# Shaping a nanobody against the FKBP-type domain of trigger factor

The surface covered by this nanobody was a patch of aromatic and aliphatic side chains, bordered by loops carrying arginines and glutamates. It belonged to the FKBP-type PPIase domain of trigger factor from Thiobacillus denitrificans. All structures and outcomes here were computed, and none was tested by experiment.

Target sequence: GDLVKFDYQGTVDGAPFEGGRGEDFAAVIGEGRLLKDFEQALVGLKAGDSKGFDLTFPAEYAARELADKTAHFEVQVKEVQAPVLP

Starting nanobody: EVQLVESGGGLVKPGGSLRLSCAASGFTFSNYIMAWFRQAPGKEREFVSAIFSGGSTNYADSVKGRFTISRDNAKNSLYLQMNSLRAEDTAVYYCAAMAVISDDPGDPENYQYWGQGTLVTVSS

Predicted complex (target, then binder):
């Protein structure tokens, strides 16, 4: 449920790829809008945290150059905001 | 502030062509998957086409062979060339953006940014 703001950088076989970098990206954890493995990697992180992890794009991923490829992502969390929950 | 502004809509006869444009600002355009969606009166918003940062394209079955999506990262612009237009292509067309780390590009709920739309009418 937390809103997380972060930078990320992805590489495939050690090389950056188009679309693999984002700055000041914001997402709400648990809404299901991110690739599952990317969302899981953000769980529990706090502002100032860094994390590296691997993510394999789904075989049915629409970008053929990325489908079934494993990317390494480095994430730098900038901000975490707790949701207002009922 | 992120803005996506569509243009190029209008009235065209069946069999005709139109070229839609979308001007983007307020974000790093080359890092996003860009897409066109459309919504006809009384219908759900539906996926038309997407183009990934690396140039891969995806099309709804109903537009394959007639529509061509393209992008110009240097001009922060997205395009849709629509040929062989039919009455059923009549709709408001929307430009949208999502990150590569987001899920299914065919699901409108996965898109972070939306334009206000441009109307395309295909009529005799």
């Amino acid at each position: 449920g937390d809103l997380v703001k972060f930078d990320y950088q992805g590489t495939v076989d050690g090389a950056p790829f188009e679309g693999g970098r984002g700055e000041d990206f914001a997402a709400v954890i648990g809404e299901g809008r991110l690739l599952k493995d990317f969302e899981q990697a953000l769980v529990g992180l706090k502002a100032g945290d860094s994390k590296g992890f691997d993510l394999t794009f789904p075989a049915e991923y629409a970008a053929r150059e990325l489908a079934d490829k494993t990317a390494h992502f480095e994430v730098q969390v900038k901000e975490v905001q707790a949701p207002v929950l009922p | 502030e992120v803005q996506l502004v569509e243009s190029g809509g209008g009235l065209v006869k069946p069999g005709g062509s139109l070229r839609l444009s979308c001007a983007a600002s307020g974000f790093t355009f080359s890092n996003y998957i860009m897409a066109w969606f459309r919504q006809a009166p009384g219908k759900e918003r539906e996926f038309v086409s997407a183009i990934f940062s690396g140039g891969s394209t995806n099309y709804a079955d109903s537009v394959k062979g007639r529509f061509t999506i393209s992008r110009d990262n240097a001009k922060n612009s997205l395009y849709l060339q629509m040929n062989s237009l039919r009455a059923e292509d009549t709709a408001v067309y929307y430009c949208a953006a999502m990150a590569v780390i987001s899920d299914d590009p065919g699901d409108p709920e996965n898109y972070q940014y939306w334009g206000q739309g441009t109307l395309v009418t295909v009529s005799s």

Residues were numbered sequentially along each chain, without an antibody numbering scheme. In the starting model, the binder's CDR3 lay across the patch, while CDR1 and CDR2 met the surrounding loops. Each candidate carried substitutions in the parent, meaning the best nanobody up to that point.

Candidate 1. S56L in CDR2, with D103I and N110Y in CDR3, underperformed the starting design in silico. In the parent, binder S56 hydrogen-bonded to target E65, while binder D103 and N110 met target R33 through a backbone hydrogen bond and packing, respectively. Leucine lacks serine's hydroxyl, a possible cost, but the candidate could not be placed reliably and no single substitution could be blamed.

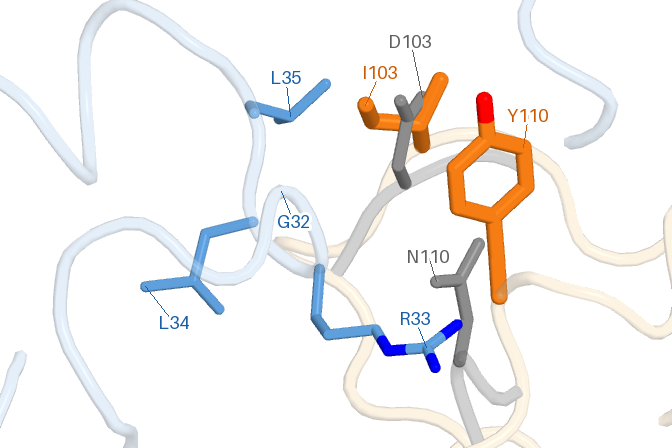
D103I and N110Y are shown near target R33, L34 and L35, with old side chains gray, new ones orange and target residues blue. Throughout, dashed lines are the polar contacts of just the one model drawn; only those that persist from model to model count as bonds in the text.

Candidate 2. Together, S102Y and Q112W in CDR3 were predicted to be harmless, and the parent stayed. Binder S102 had only grazed the target, whereas tyrosine lay against target F25, R33 and L34. Tryptophan kept glutamine's contact with target F25 and added A26, while binder E109 traded its backbone hydrogen bond to target R33 for packing. The wider contact brought no net advantage.

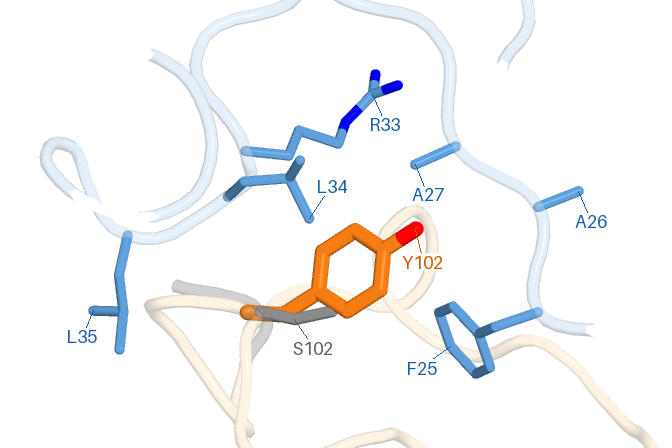
S102Y is shown with target F25, R33 and L34.

Candidate 3. With V100L, I101V and N110D, all in CDR3, the modelled interface deteriorated. Binder V100 had touched target G19 and F57, and binder I101 had nestled among target F6, Y8, F25, L34, F38 and F73. The shorter valine may have underfilled that pocket. However, no dependable pose emerged, and the other substitutions, including the one beside target R33, could have contributed.

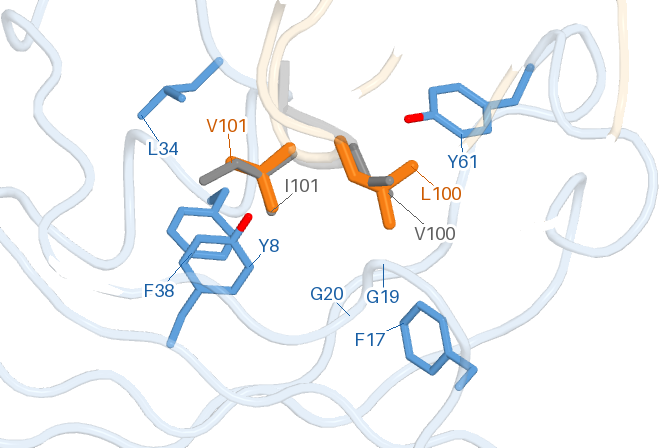
I101V and V100L are shown among target Y8, F17, L34, F38 and Y61.

Candidate 4. I33L in CDR1, combined with I101D and S102Y, was far inferior by the score. Binder I33 had only brushed target Y61, and the new contacts were uncertain. The likeliest cause was I101D, because burying a carboxylate among hydrophobic side chains strips away its water with little compensation, although this substitution was not tested alone.

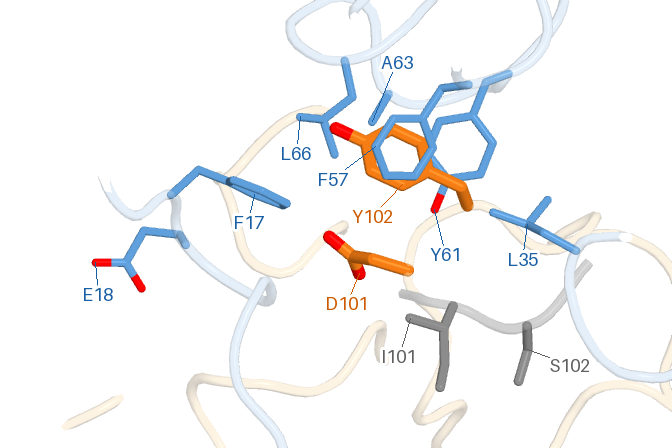
I101D and S102Y are laid onto the parent's pose, with target F17, L35, F57 and Y61 drawn.

Candidate 5. D103Y alone left the modelled interface about as good as before and was not kept. Tyrosine preserved the backbone hydrogen bond to target R33 and added packing against target L35. A bond between backbones needs no particular side chain, which may explain why aspartate was replaceable.

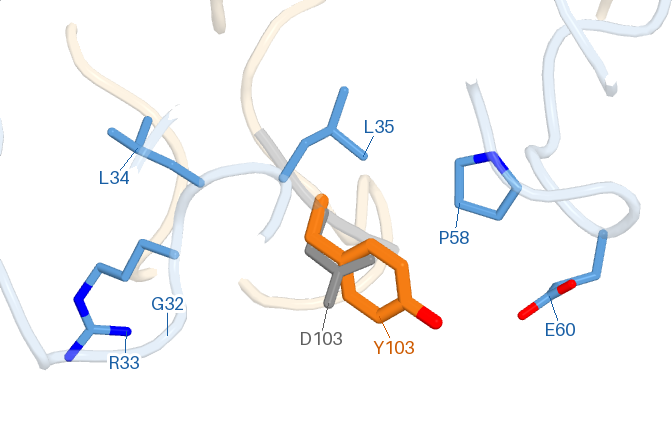
D103Y is shown beside target G32, R33, L34 and L35.

Candidate 6. F52N in CDR2 was predicted to be harmful. The parent's phenylalanine had rested on target A62 and A63, and the candidate had no trustworthy placement. A broad ring probably covered those small nonpolar residues better than a short, polar amide could.

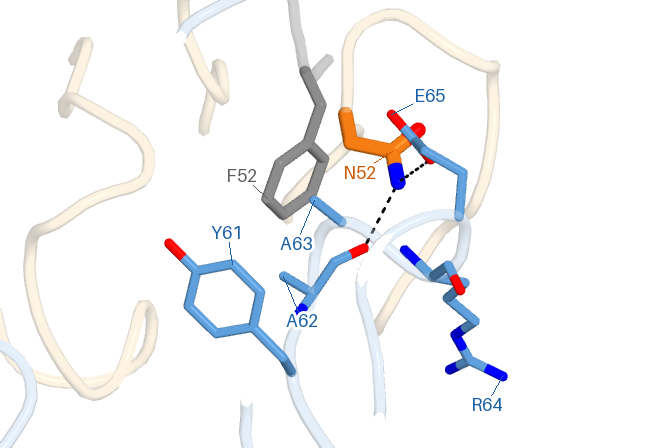
F52N is shown by the target loop from Y61 to E65.

Candidate 7. S102Y by itself outperformed the starting design in silico and became the new parent. Where serine had scarcely reached, the ring packed against target F25, R33 and L34, plausibly covering both hydrophobic side chains and the arginine's aliphatic stem. Binder V100 also gained packing with target Y61, while binder I101 lost target F73. Comparison with candidate 2 suggested that Q112W had offset the benefit.

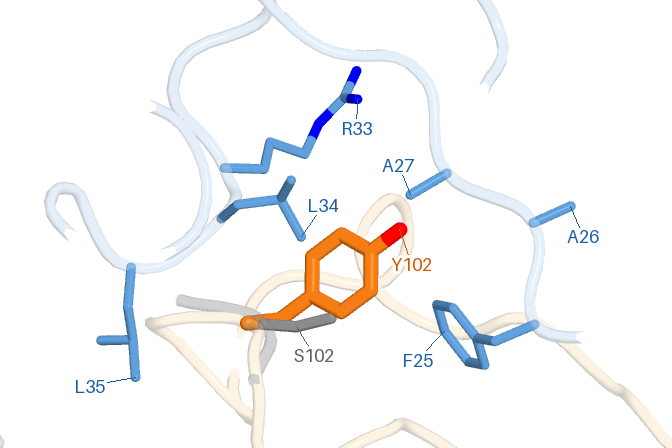
S102Y is shown amid target F25, A27, R33 and L34.

Candidate 8. S56F with Y102W made the modelled interface deteriorate sharply. In the new parent, binder S56 touched target A63 and hydrogen-bonded to target E65 and the R64 backbone. Phenylalanine replaced all this with packing against target A62. Tryptophan kept target R33 and L34 but exchanged F25 for A27. Either the lost hydrogen bonds or the shifted ring could have been responsible.

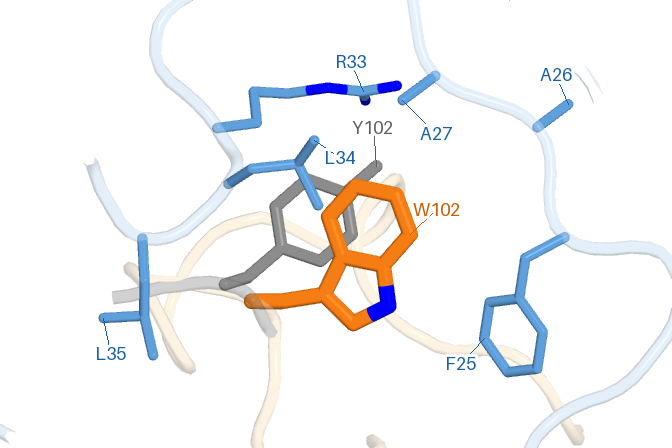
Y102W is shown with target F25, A27, R33 and L34.

Candidate 9. G54K in CDR2, together with Y102D and D103E, greatly underperformed in silico. Binder G54 had lain at the fringe of target E18 and E65, and binder D103 had bonded to the target R33 backbone. With no reliable model of the new complex, one reasonable guess was that a small, charged aspartate could not replace tyrosine against target F25 and L34.

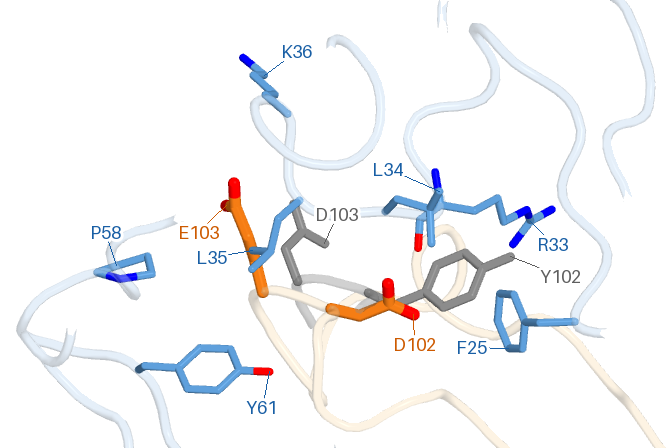
Y102D and D103E are shown near target F25, R33, L34 and L35.

Candidate 10. S53R in CDR2 was inferior by the score. Arginine retained serine's contact with target E18 and formed salt bridges with target E18 and E65. Elsewhere, binder N31 gained contacts with target G19, and binder V100 lost its packing against target Y61. These contacts did not readily explain the result, though exposed salt bridges often barely repay the cost of desolvating and ordering a long side chain.

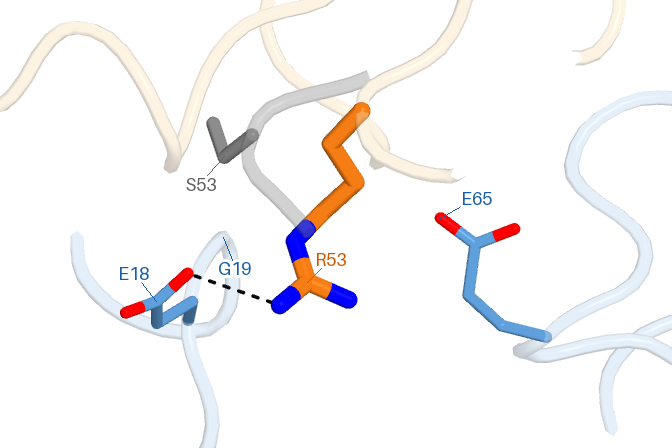
S53R is shown with target E18, G19 and E65.

Candidate 11. The pair S56R and E109Y, the latter in CDR3, was predicted to be harmful. Arginine gave up serine's hydrogen bonds and brought a positive charge close to target R64. Tyrosine still leaned on target R33 but lacked the salt bridge that glutamate had made in this parent. Both substitutions plausibly worsened the match of charges.

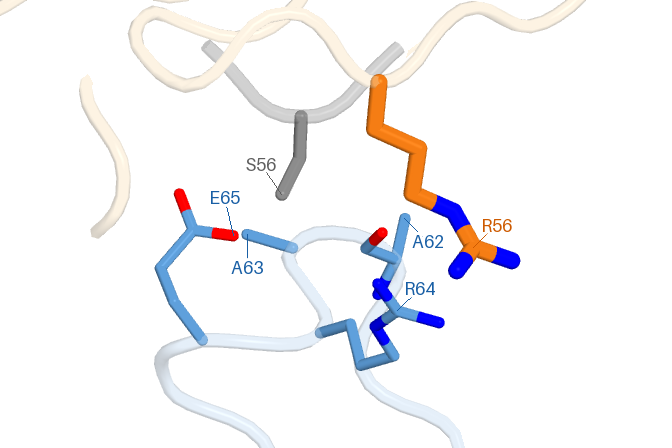
S56R is shown beside target A62, A63, R64 and E65.

Candidate 12. F52K, Y102I and the CDR3 substitution P105L proved far inferior by the score. In the parent, binder F52 had covered target Y61 and A63, binder Y102 had covered target F25, R33 and L34, and binder P105 had touched target A62. The candidate found no convincing pose. Removing both aromatic rings was a likely cause, consistent with candidates 6 and 9.

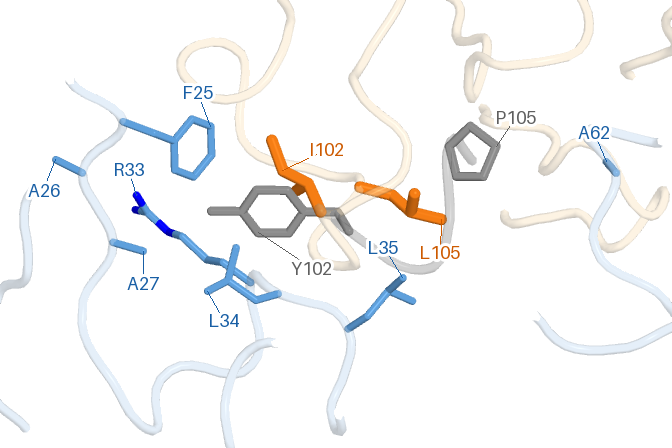
Y102I and P105L are shown with target F25, R33, L34 and A62.

Candidate 13. With V100I and P105I, the modelled interface improved, and both were carried forward. Binder position 100 kept its backbone hydrogen bond to target Y61, while its packing moved from target F57 and Y61 to F17 and G19. Binder I105 touched target A62 as proline had, and binder N110 lost its packing against target R33. Better filling of the patch or a less constrained loop might have helped, but neither substitution was isolated.

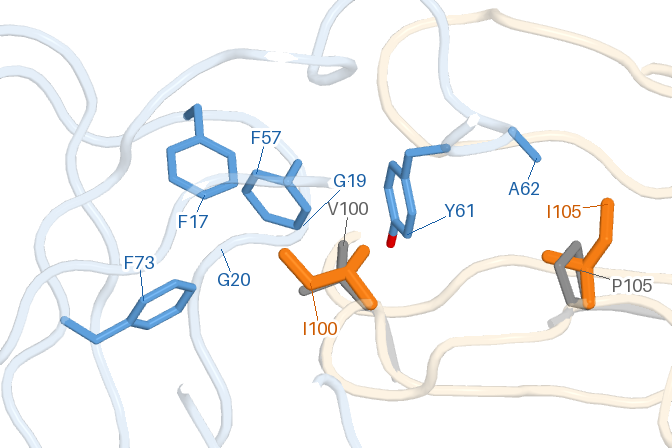
V100I and P105I are shown among target F17, G19, F57, Y61 and A62.

Candidate 14. S30N in CDR1 plus I101M was level with the parent by the score, and neither was kept. Asparagine, like serine, only skimmed target E18 and G19. Methionine held the backbone hydrogen bond to target L35 and the packing against target F6, Y8, F25 and F38, but lost L34. The pocket apparently accepted another nonpolar side chain of similar size.

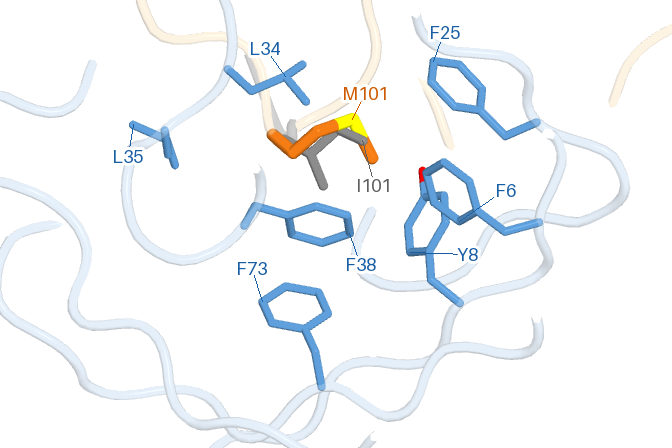
I101M is shown among target F6, Y8, F25, L34 and F38.

Candidate 15. I101M alone was predicted to be harmless, leaving the parent unchanged. Methionine again kept isoleucine's contacts apart from target L34. The matching outcomes of candidates 14 and 15 implied that S30N had little effect of its own.

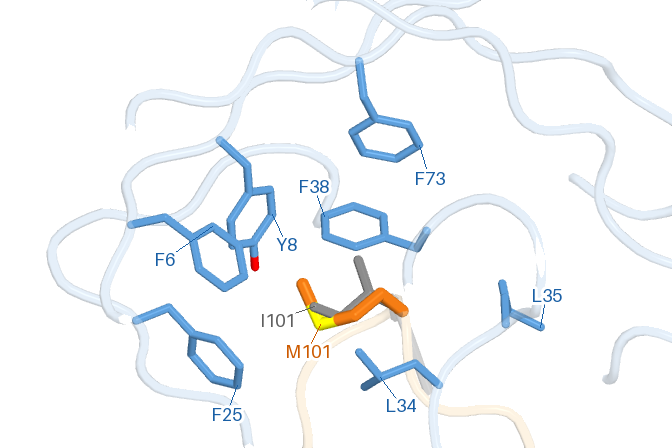
I101M is shown with target Y8, F25, L35, F38 and F73.

Candidate 16. S30N, I33V and D103P together were superior by the score and were adopted. Binder N30 stayed peripheral, and binder V33 made no steady contact where isoleucine had brushed target Y61. Proline, lacking an amide hydrogen, gave up the backbone bond to target R33, but kept packing against target L35 and added L34. Binder I100 exchanged target G19 for F73, and binder T57 lost a backbone hydrogen bond to target R64. Proline's packing or rigidity may have helped, although its effect was not separated from the CDR1 substitutions.

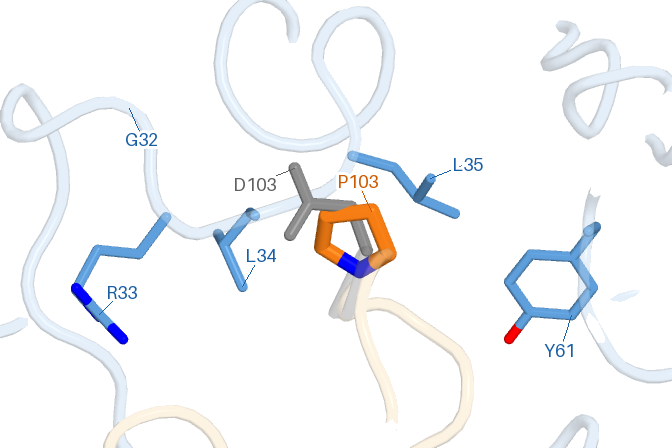
D103P is shown beside target R33, L34, L35 and Y61.

Candidate 16 was the best design overall and far outperformed the start in silico, with a confidently predicted interface. It carried S30N, I33V, V100I, S102Y, D103P and P105I.

Final nanobody: EVQLVESGGGLVKPGGSLRLSCAASGFTFNNYVMAWFRQAPGKEREFVSAIFSGGSTNYADSVKGRFTISRDNAKNSLYLQMNSLRAEDTAVYYCAAMAIIYPDIGDPENYQYWGQGTLVTVSS

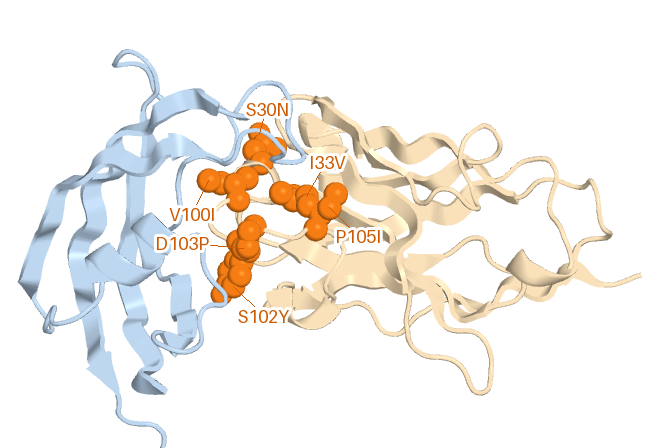
The whole final complex is shown with the target pale blue, the binder pale orange and side chains that differ from the start as orange spheres.

Against this target, the predictions favored a hydrophobic CDR3 core. Binder position 101 suited isoleucine or methionine in the aromatic pocket, with a backbone hydrogen bond to target L35. Binder position 102 favored tyrosine over target F25, R33 and L34, the only substitution predicted to help on its own. Isoleucines at binder positions 100 and 105 and proline at 103 extended this nonpolar face, though each was favored only in combination.

Around that core, the preferred models kept binder F52 on the target loop from Y61 to A63, small polar serines at binder positions 53 and 56, and acidic binder D107 and E109 paired with target R33 in the final design. The predictions argued against asparagine at binder position 52 and arginine at 53. With less certainty, because the substitutions came in groups, they also argued against bulky residues at 56, a shorter or charged side chain at 101, and replacing the tyrosine at 102.